A nanobody for Streptomyces pyridoxamine 5'-phosphate oxidase

The target, pyridoxamine 5'-phosphate oxidase: MVQNDAFRALDRQECLRLLAKVPVGRVVYTRHALPAVLPVNFTLDPDASVVLRTSAASDLVRAIDGVVVAFEADEWHAATQSGWSVVVTGQAAVVTDPAEHDRLSESGPTSWMPIRDGVFVRIEPGMVTGREVIGARYSA

The starting nanobody: EVQLVESGGGVVQPGGSLRLSCVASRIDYILLLIAWYRQTPGNQRDWLATISFGGNTSYADSVKGRFTVSRDNAKNTVYLQMNSLRPEDTALYYCRDFVTEYWGQGTLVTVSS

Structure prediction before any mutation:
Amino acid sequence: MVQNDAFRALDRQECLRLLAKVPVGRVVYTRHALPAVLPVNFTLDPDASVVLRTSAASDLVRAIDGVVVAFEADEWHAATQSGWSVVVTGQAAVVTDPAEHDRLSESGPTSWMPIRDGVFVRIEPGMVTGREVIGARYSA
Amino acid sequence: EVQLVESGGGVVQPGGSLRLSCVASRIDYILLLIAWYRQTPGNQRDWLATISFGGNTSYADSVKGRFTVSRDNAKNTVYLQMNSLRPEDTALYYCRDFVTEYWGQGTLVTVSS
Repeated sequence: MVQNDAFRALDRQECLRLLAKVPVGRVVYTRHALPAVLPVNFTLDPDASVVLRTSAASDLVRAIDGVVVAFEADEWHAATQSGWSVVVTGQAAVVTDPAEHDRLSESGPTSWMPIRDGVFVRIEPGMVTGREVIGARYSA
Repeated sequence: EVQLVESGGGVVQPGGSLRLSCVASRIDYILLLIAWYRQTPGNQRDWLATISFGGNTSYADSVKGRFTVSRDNAKNTVYLQMNSLRPEDTALYYCRDFVTEYWGQGTLVTVSS
């Protein structure tokens, strides 16, 4: 069997294009000195920032506003043992510009779970890293 | 039911300063995302500044450098410091909670010699 390099590092543009393909990712942050992970619906803005919608009263907002966090999204195909993962590391901030809030209310992320009193959080794409697993694409 | 209450308005000379305050009517309501607006007769309300719970701010170009929004989370109070006031700053000033979309009655600022 010919050895196959099944892992490929993705550049920034590849990562951003892949992020646009899925509706859910995970925010990774620190809460009470412990790691916390929260699945969220998100979209990408044209400036490559990750935008999520959450409750203004949530512990998430209090923990991450003005703080550097990680955001991860992925997609996997078990039948071909292939897929990708992308991590965005950057500062999270609540959207404070009313024009941006209104625009995101019309065209930004929607939550699959009910959110009353929603606000938007933007994660700047400071560091974007990703990997692709190229599974059995050359196998029977 | 929650109401936002503005205070600190008054009459001031051009070049003067005022500090407005915004509080909630209920002690258990935490101000999270608060914006200041102003309105002159016959016009729509103009956005001035916004502050998040963590202290991130944004400002309209018309007031940048003269107005400062701030907060004291221990007192659950948001402030608007207005410096170098001009006659065109005469308006009714409101705070707005993006969460509830409530507007208060406003506090009047008059800048005149």

The site on the target spans loop residues (Ala56, Ala57, Asp65, Thr96, Asp117), strand residues (Val94, Val119) and helix residues (Arg62, Pro98, His101, Asp102). Both chains are numbered sequentially, without an antibody numbering scheme. Every structure and every effect on binding here is computed rather than measured. Each variant is compared with the parent sequence, the best design so far, from which it is made.

1. Val99→Ala shortens a binder CDR3 side chain that rests against target Ala56 and Asp117. Bearing this mutation, the binder is predicted to bind much more strongly. Ala99 touches only Ala56 in this model. A branched valine may be too bulky to let CDR3 settle against these loops. The variant becomes the parent sequence.

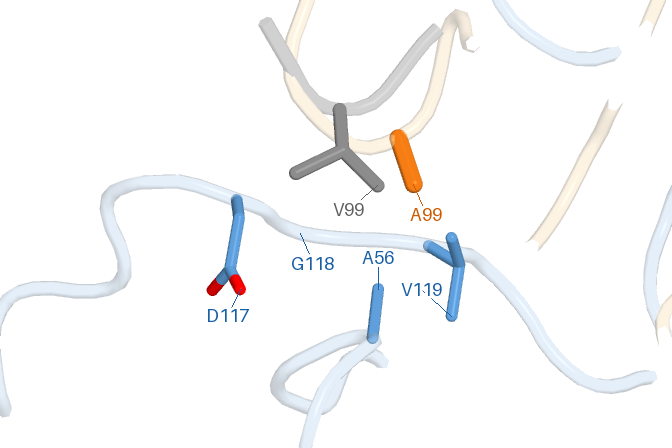
Val99→Ala beside target Ala56 and Asp117, with the old side chain gray, the new one orange and target residues blue. In every panel, a dashed line is a polar contact in that particular model; a bond that most other predictions lack is treated as absent in the text.

2. Leu32→Tyr + Leu33→His replaces two CDR1 leucines that contact target Ala56 and Val94, respectively. With both in place, the binder is expected to fall far short of the parent sequence, which stays. Tyr32 meets target Ala57, while His33 touches Ala56 and Val94. A polar histidine may suit that nonpolar patch poorly, but this variant alone cannot separate the mutations.

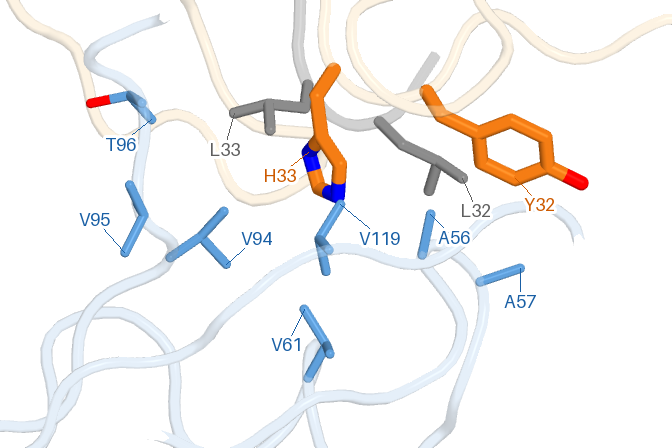
Leu32→Tyr + Leu33→His near target Ala56, Ala57 and Val94.

3. Leu32→Tyr alone changes the leucine lying against target Ala56. Once it is in the sequence, predicted affinity is about the same, and the mutation is not kept. Tyr32 spans target Ala56 and Ala57, while binder Ser58 trades packing against target Thr96 for a hydrogen bond to its backbone. This points to His33 as the likely cause of the previous loss.

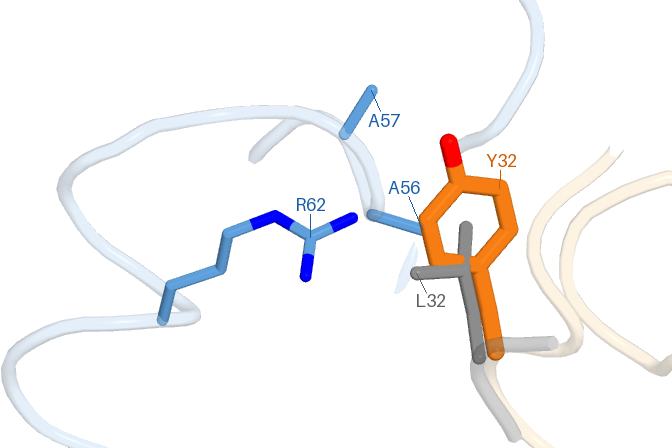
Leu32→Tyr with target Ala56, Ala57 and Arg62.

4. Leu33→Tyr puts an aromatic ring where the binder's leucine meets target Val94. Bearing it, the binder is predicted to bind far less strongly, so Leu33 stays. Tyr33 cannot be placed reliably, which leaves its contacts unknown. The ring may be too large and rigid for the space beside this strand.

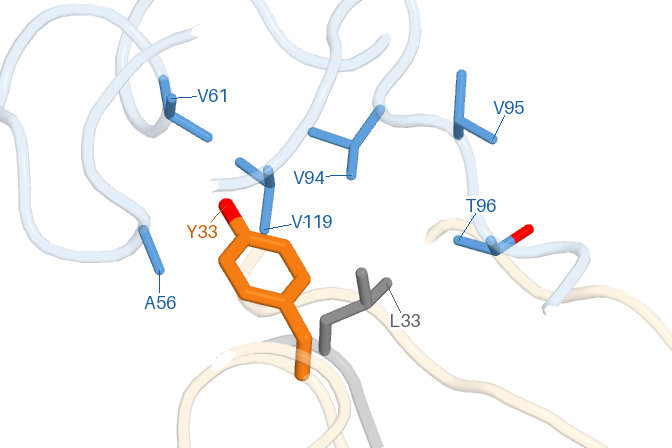
Leu33→Tyr among target Val94, Thr96 and Val119.

5. Leu33→Gly + Gly54→Tyr removes the side chain touching target Val94 and enlarges a CDR2 glycine whose backbone hydrogen-bonds to target Asp65. With the pair in place, modelled binding is far weaker, and neither is kept. The binding arrangement is uncertain. Lost nonpolar contact at position 33, strain at position 54, or both could be responsible.

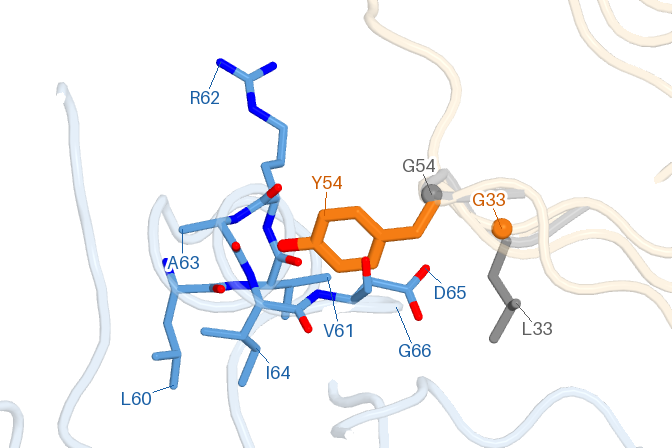
Leu33→Gly + Gly54→Tyr, overlaid on the parent's pose, near target Arg62 and Asp65.

6. Ser58→Tyr replaces a small CDR2 residue that touches and hydrogen-bonds to target Thr96. Once it is in the sequence, computed affinity is much lower, and Ser58 stays. No dependable picture of the complex emerges, but a tyrosine probably crowds the target loop that serine approaches closely.

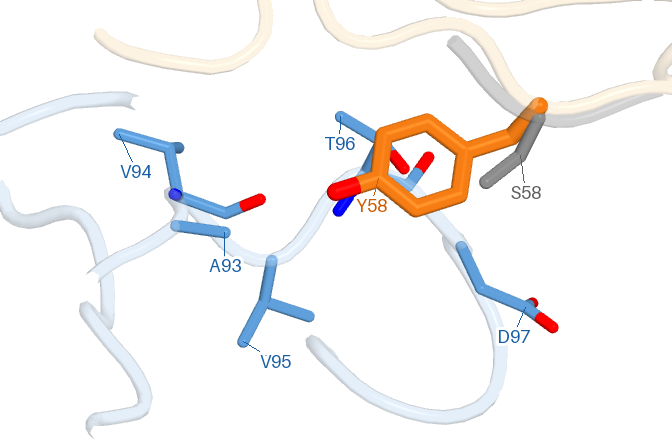
Ser58→Tyr, overlaid on the parent's pose, beside target Thr96 and Asp97.

7. Thr50→Asp alters a CDR2 residue that lies against target Thr96 and hydrogen-bonds to its backbone. Bearing aspartate, the binder is predicted to bind much less strongly, so the mutation is dropped. Its contacts cannot be assigned with confidence. A charged group is costly to strip of water and may substitute poorly for threonine's hydroxyl and methyl.

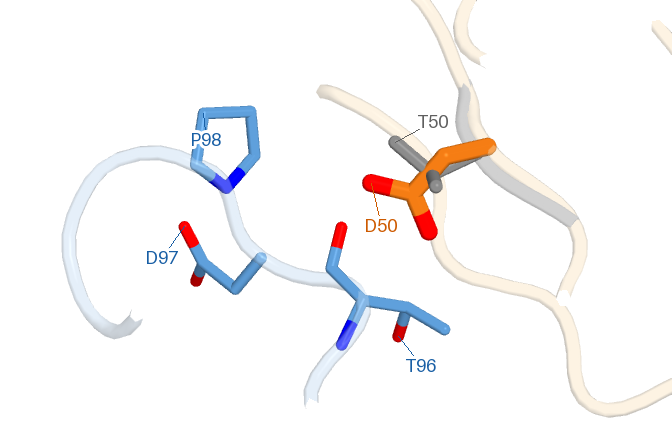
Thr50→Asp, overlaid on the parent's pose, with target Thr96, Asp97 and Pro98.

8. Phe98→Leu changes a CDR3 ring that presses on target Pro98 and His101. With leucine in place, the binder is expected to outbind the parent sequence, and the mutation is carried forward. Leu98 keeps both contacts and adds a hydrogen bond from its backbone to His101. Binder Arg96 gains a salt bridge with target Asp102, binder Asn56 moves its hydrogen bond from the target's Val94 backbone to Asp65, and binder Ser58 stops packing against target Thr96. The smaller side chain may let the whole nanobody reseat against the helix.

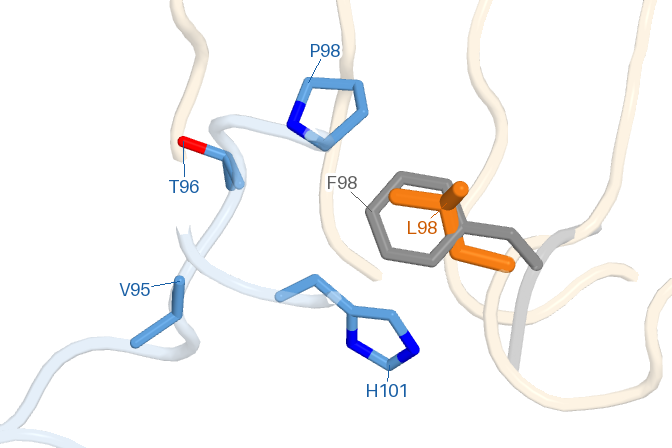
Phe98→Leu facing target Pro98 and His101.

9. Leu32→Tyr returns on the new parent sequence, where the leucine still touches target Ala56. Once it is in, predicted affinity is higher, and it is kept. Tyr32 again covers target Ala56 and Ala57, and binder framework residue Tyr37 now reaches target Pro98. Since this mutation made little difference earlier, its benefit seems to depend on Leu98, perhaps through the altered seating.

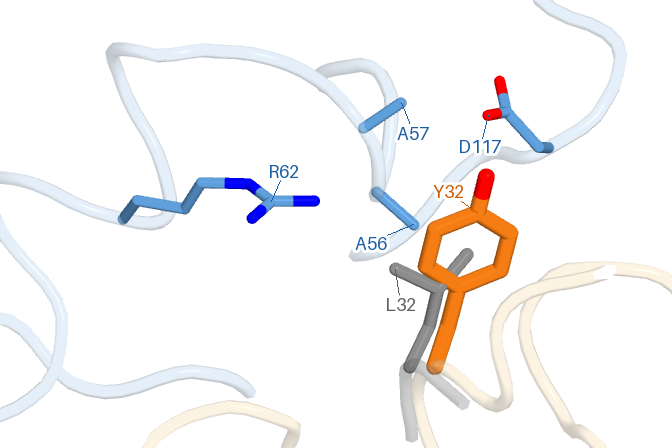
Leu32→Tyr near target Ala56, Ala57, Arg62 and Asp117.

10. Asn56→Ser shortens a CDR2 side chain that hydrogen-bonds to target Asp65. Bearing serine, the binder is predicted to bind about as strongly, and Asn56 stays. Ser56 also bonds to Asp65, suggesting that either small, neutral donor can serve the carboxylate.

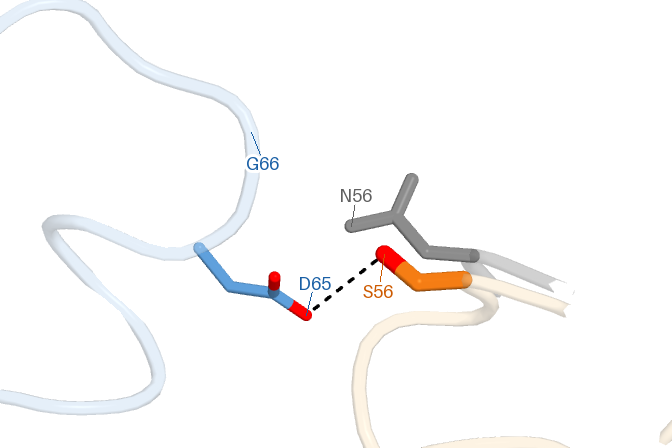
Asn56→Ser beside target Asp65 and Gly66.

11. Ala35→Gln + Ser52→Pro changes a CDR1 alanine that grazes target Pro98 and a CDR2 serine that hydrogen-bonds to target Asp65 and touches Val94. With both in place, the binder is expected to trail the parent sequence by a wide margin, and neither is kept. The new contacts are uncertain. Proline lacks the bonding hydroxyl and glutamine needs more room, so either could contribute.

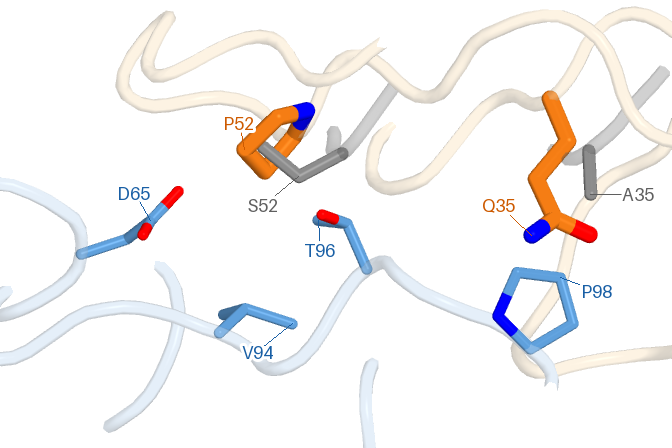
Ala35→Gln + Ser52→Pro with target Asp65, Val94 and Pro98.

12. Leu33→Phe replaces a binder leucine that now contacts both target Val94 and Val119. Once it is in the sequence, computed affinity is far lower, and Leu33 remains. The ring has no trustworthy placement. Because phenylalanine is also nonpolar, shape probably matters here as well as hydrophobicity.

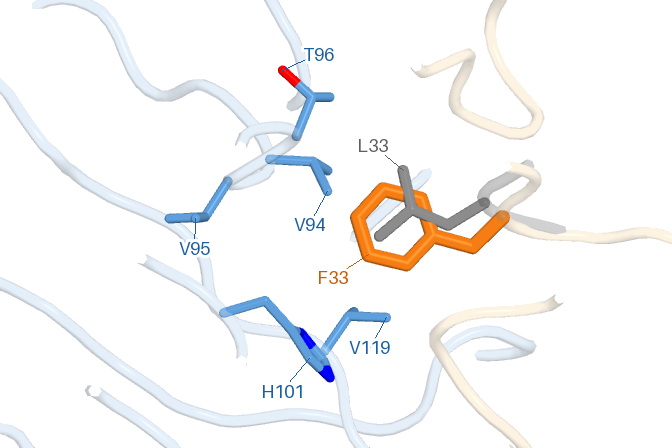
Leu33→Phe near target Val94, His101 and Val119.

13. Tyr29→Ser + Ser52→Thr changes a CDR1 residue with no lasting target contact and the serine that meets target Asp65 and Val94. Bearing both, the binder is predicted to bind more strongly, and both join the parent sequence. Ser29 makes no consistent contact either, and Thr52 keeps serine's partners. Its added methyl might fit Val94 better, but the contacts do not explain the gain, and neither mutation can be credited alone.

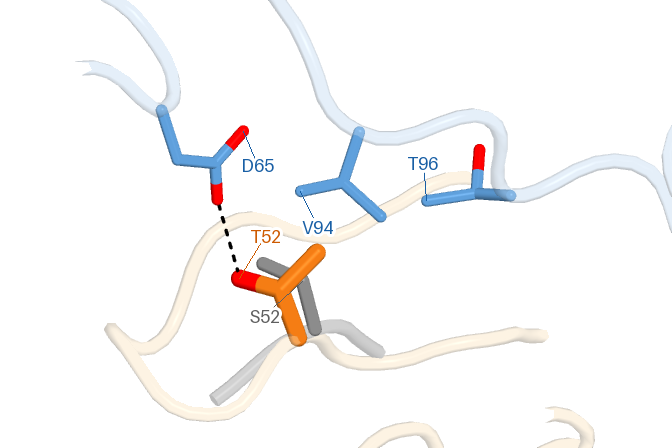
Ser52→Thr beside target Asp65, Val94 and Thr96.

14. Thr50→Arg + Asn56→Lys replaces binder residues that hydrogen-bond to the target's Thr96 backbone and Asp65, respectively. With these in place, modelled binding falls far below that of the parent sequence, which is retained. The complex has no reliable geometry. Although target aspartates lie nearby, long charged side chains may not fit where short polar ones do.

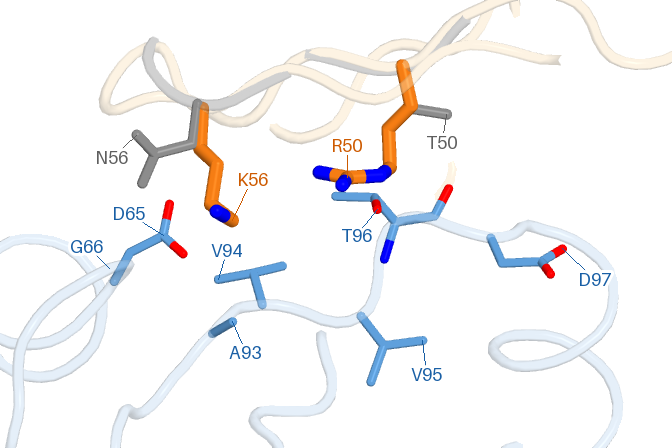
Thr50→Arg + Asn56→Lys, overlaid on the parent's pose, near target Asp65, Thr96 and Asp97.

15. Ser58→Gly removes a binder hydroxyl that hydrogen-bonds to target Thr96. Once it is in the sequence, predicted affinity is essentially unchanged, and Ser58 stays. Gly58 only brushes Thr96, while binder Trp47 gains contact with target Asp97. Taken with the tyrosine result, this suggests that small size matters more here than the hydrogen bond.

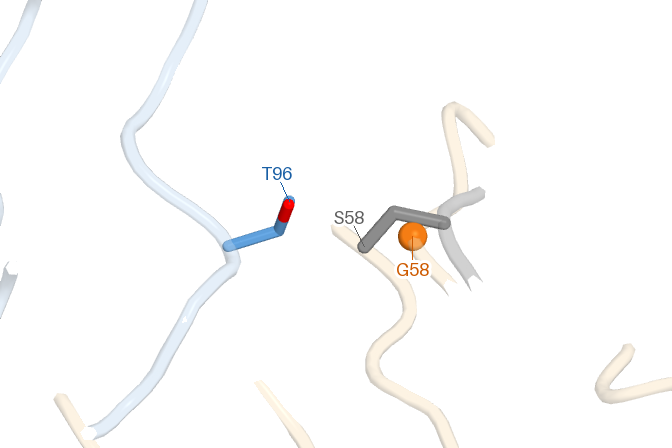
Ser58→Gly next to target Thr96.

The best design overall carries Tyr29→Ser + Leu32→Tyr + Ser52→Thr + Phe98→Leu + Val99→Ala. It is predicted to bind far more strongly than the starting nanobody, and its interface is modelled with confidence.

Its sequence: EVQLVESGGGVVQPGGSLRLSCVASRIDSILYLIAWYRQTPGNQRDWLATITFGGNTSYADSVKGRFTVSRDNAKNTVYLQMNSLRPEDTALYYCRDLATEYWGQGTLVTVSS

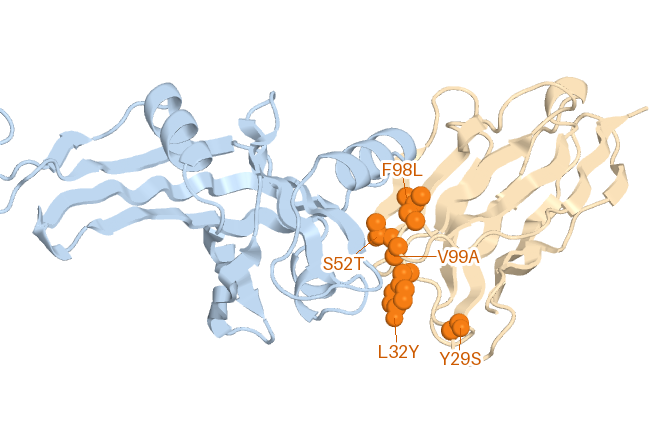
The final complex, with the target pale blue, the binder pale orange and side chains that differ from the start as orange spheres.

Against this target, the predictions favor compact nonpolar side chains at the binder's packing positions: leucine at 33 against target Val94 and Val119, leucine at 98 against target Pro98 and His101, and alanine at 99, which ends up against target Asp117. With Leu98 present, they favor tyrosine at 32 across target Ala56 and Ala57. Binder Tyr37 and Trp47 on target Pro98, binder Phe53 on target Arg62, and binder Arg96 paired with target Asp102 also form part of the interface, though no variant tests them.

In CDR2, the predictions favor short, neutral residues: threonine at 50 for the target's Thr96 backbone, hydrogen-bond donors at 52 and 56 for target Asp65, and serine or glycine at 58. They argue against rings at 33, tyrosine at 58 and aspartate at 50. The binder combinations Gly33 + Tyr54, Gln35 + Pro52 and Arg50 + Lys56 are also disfavored, with the blame within each pair unresolved.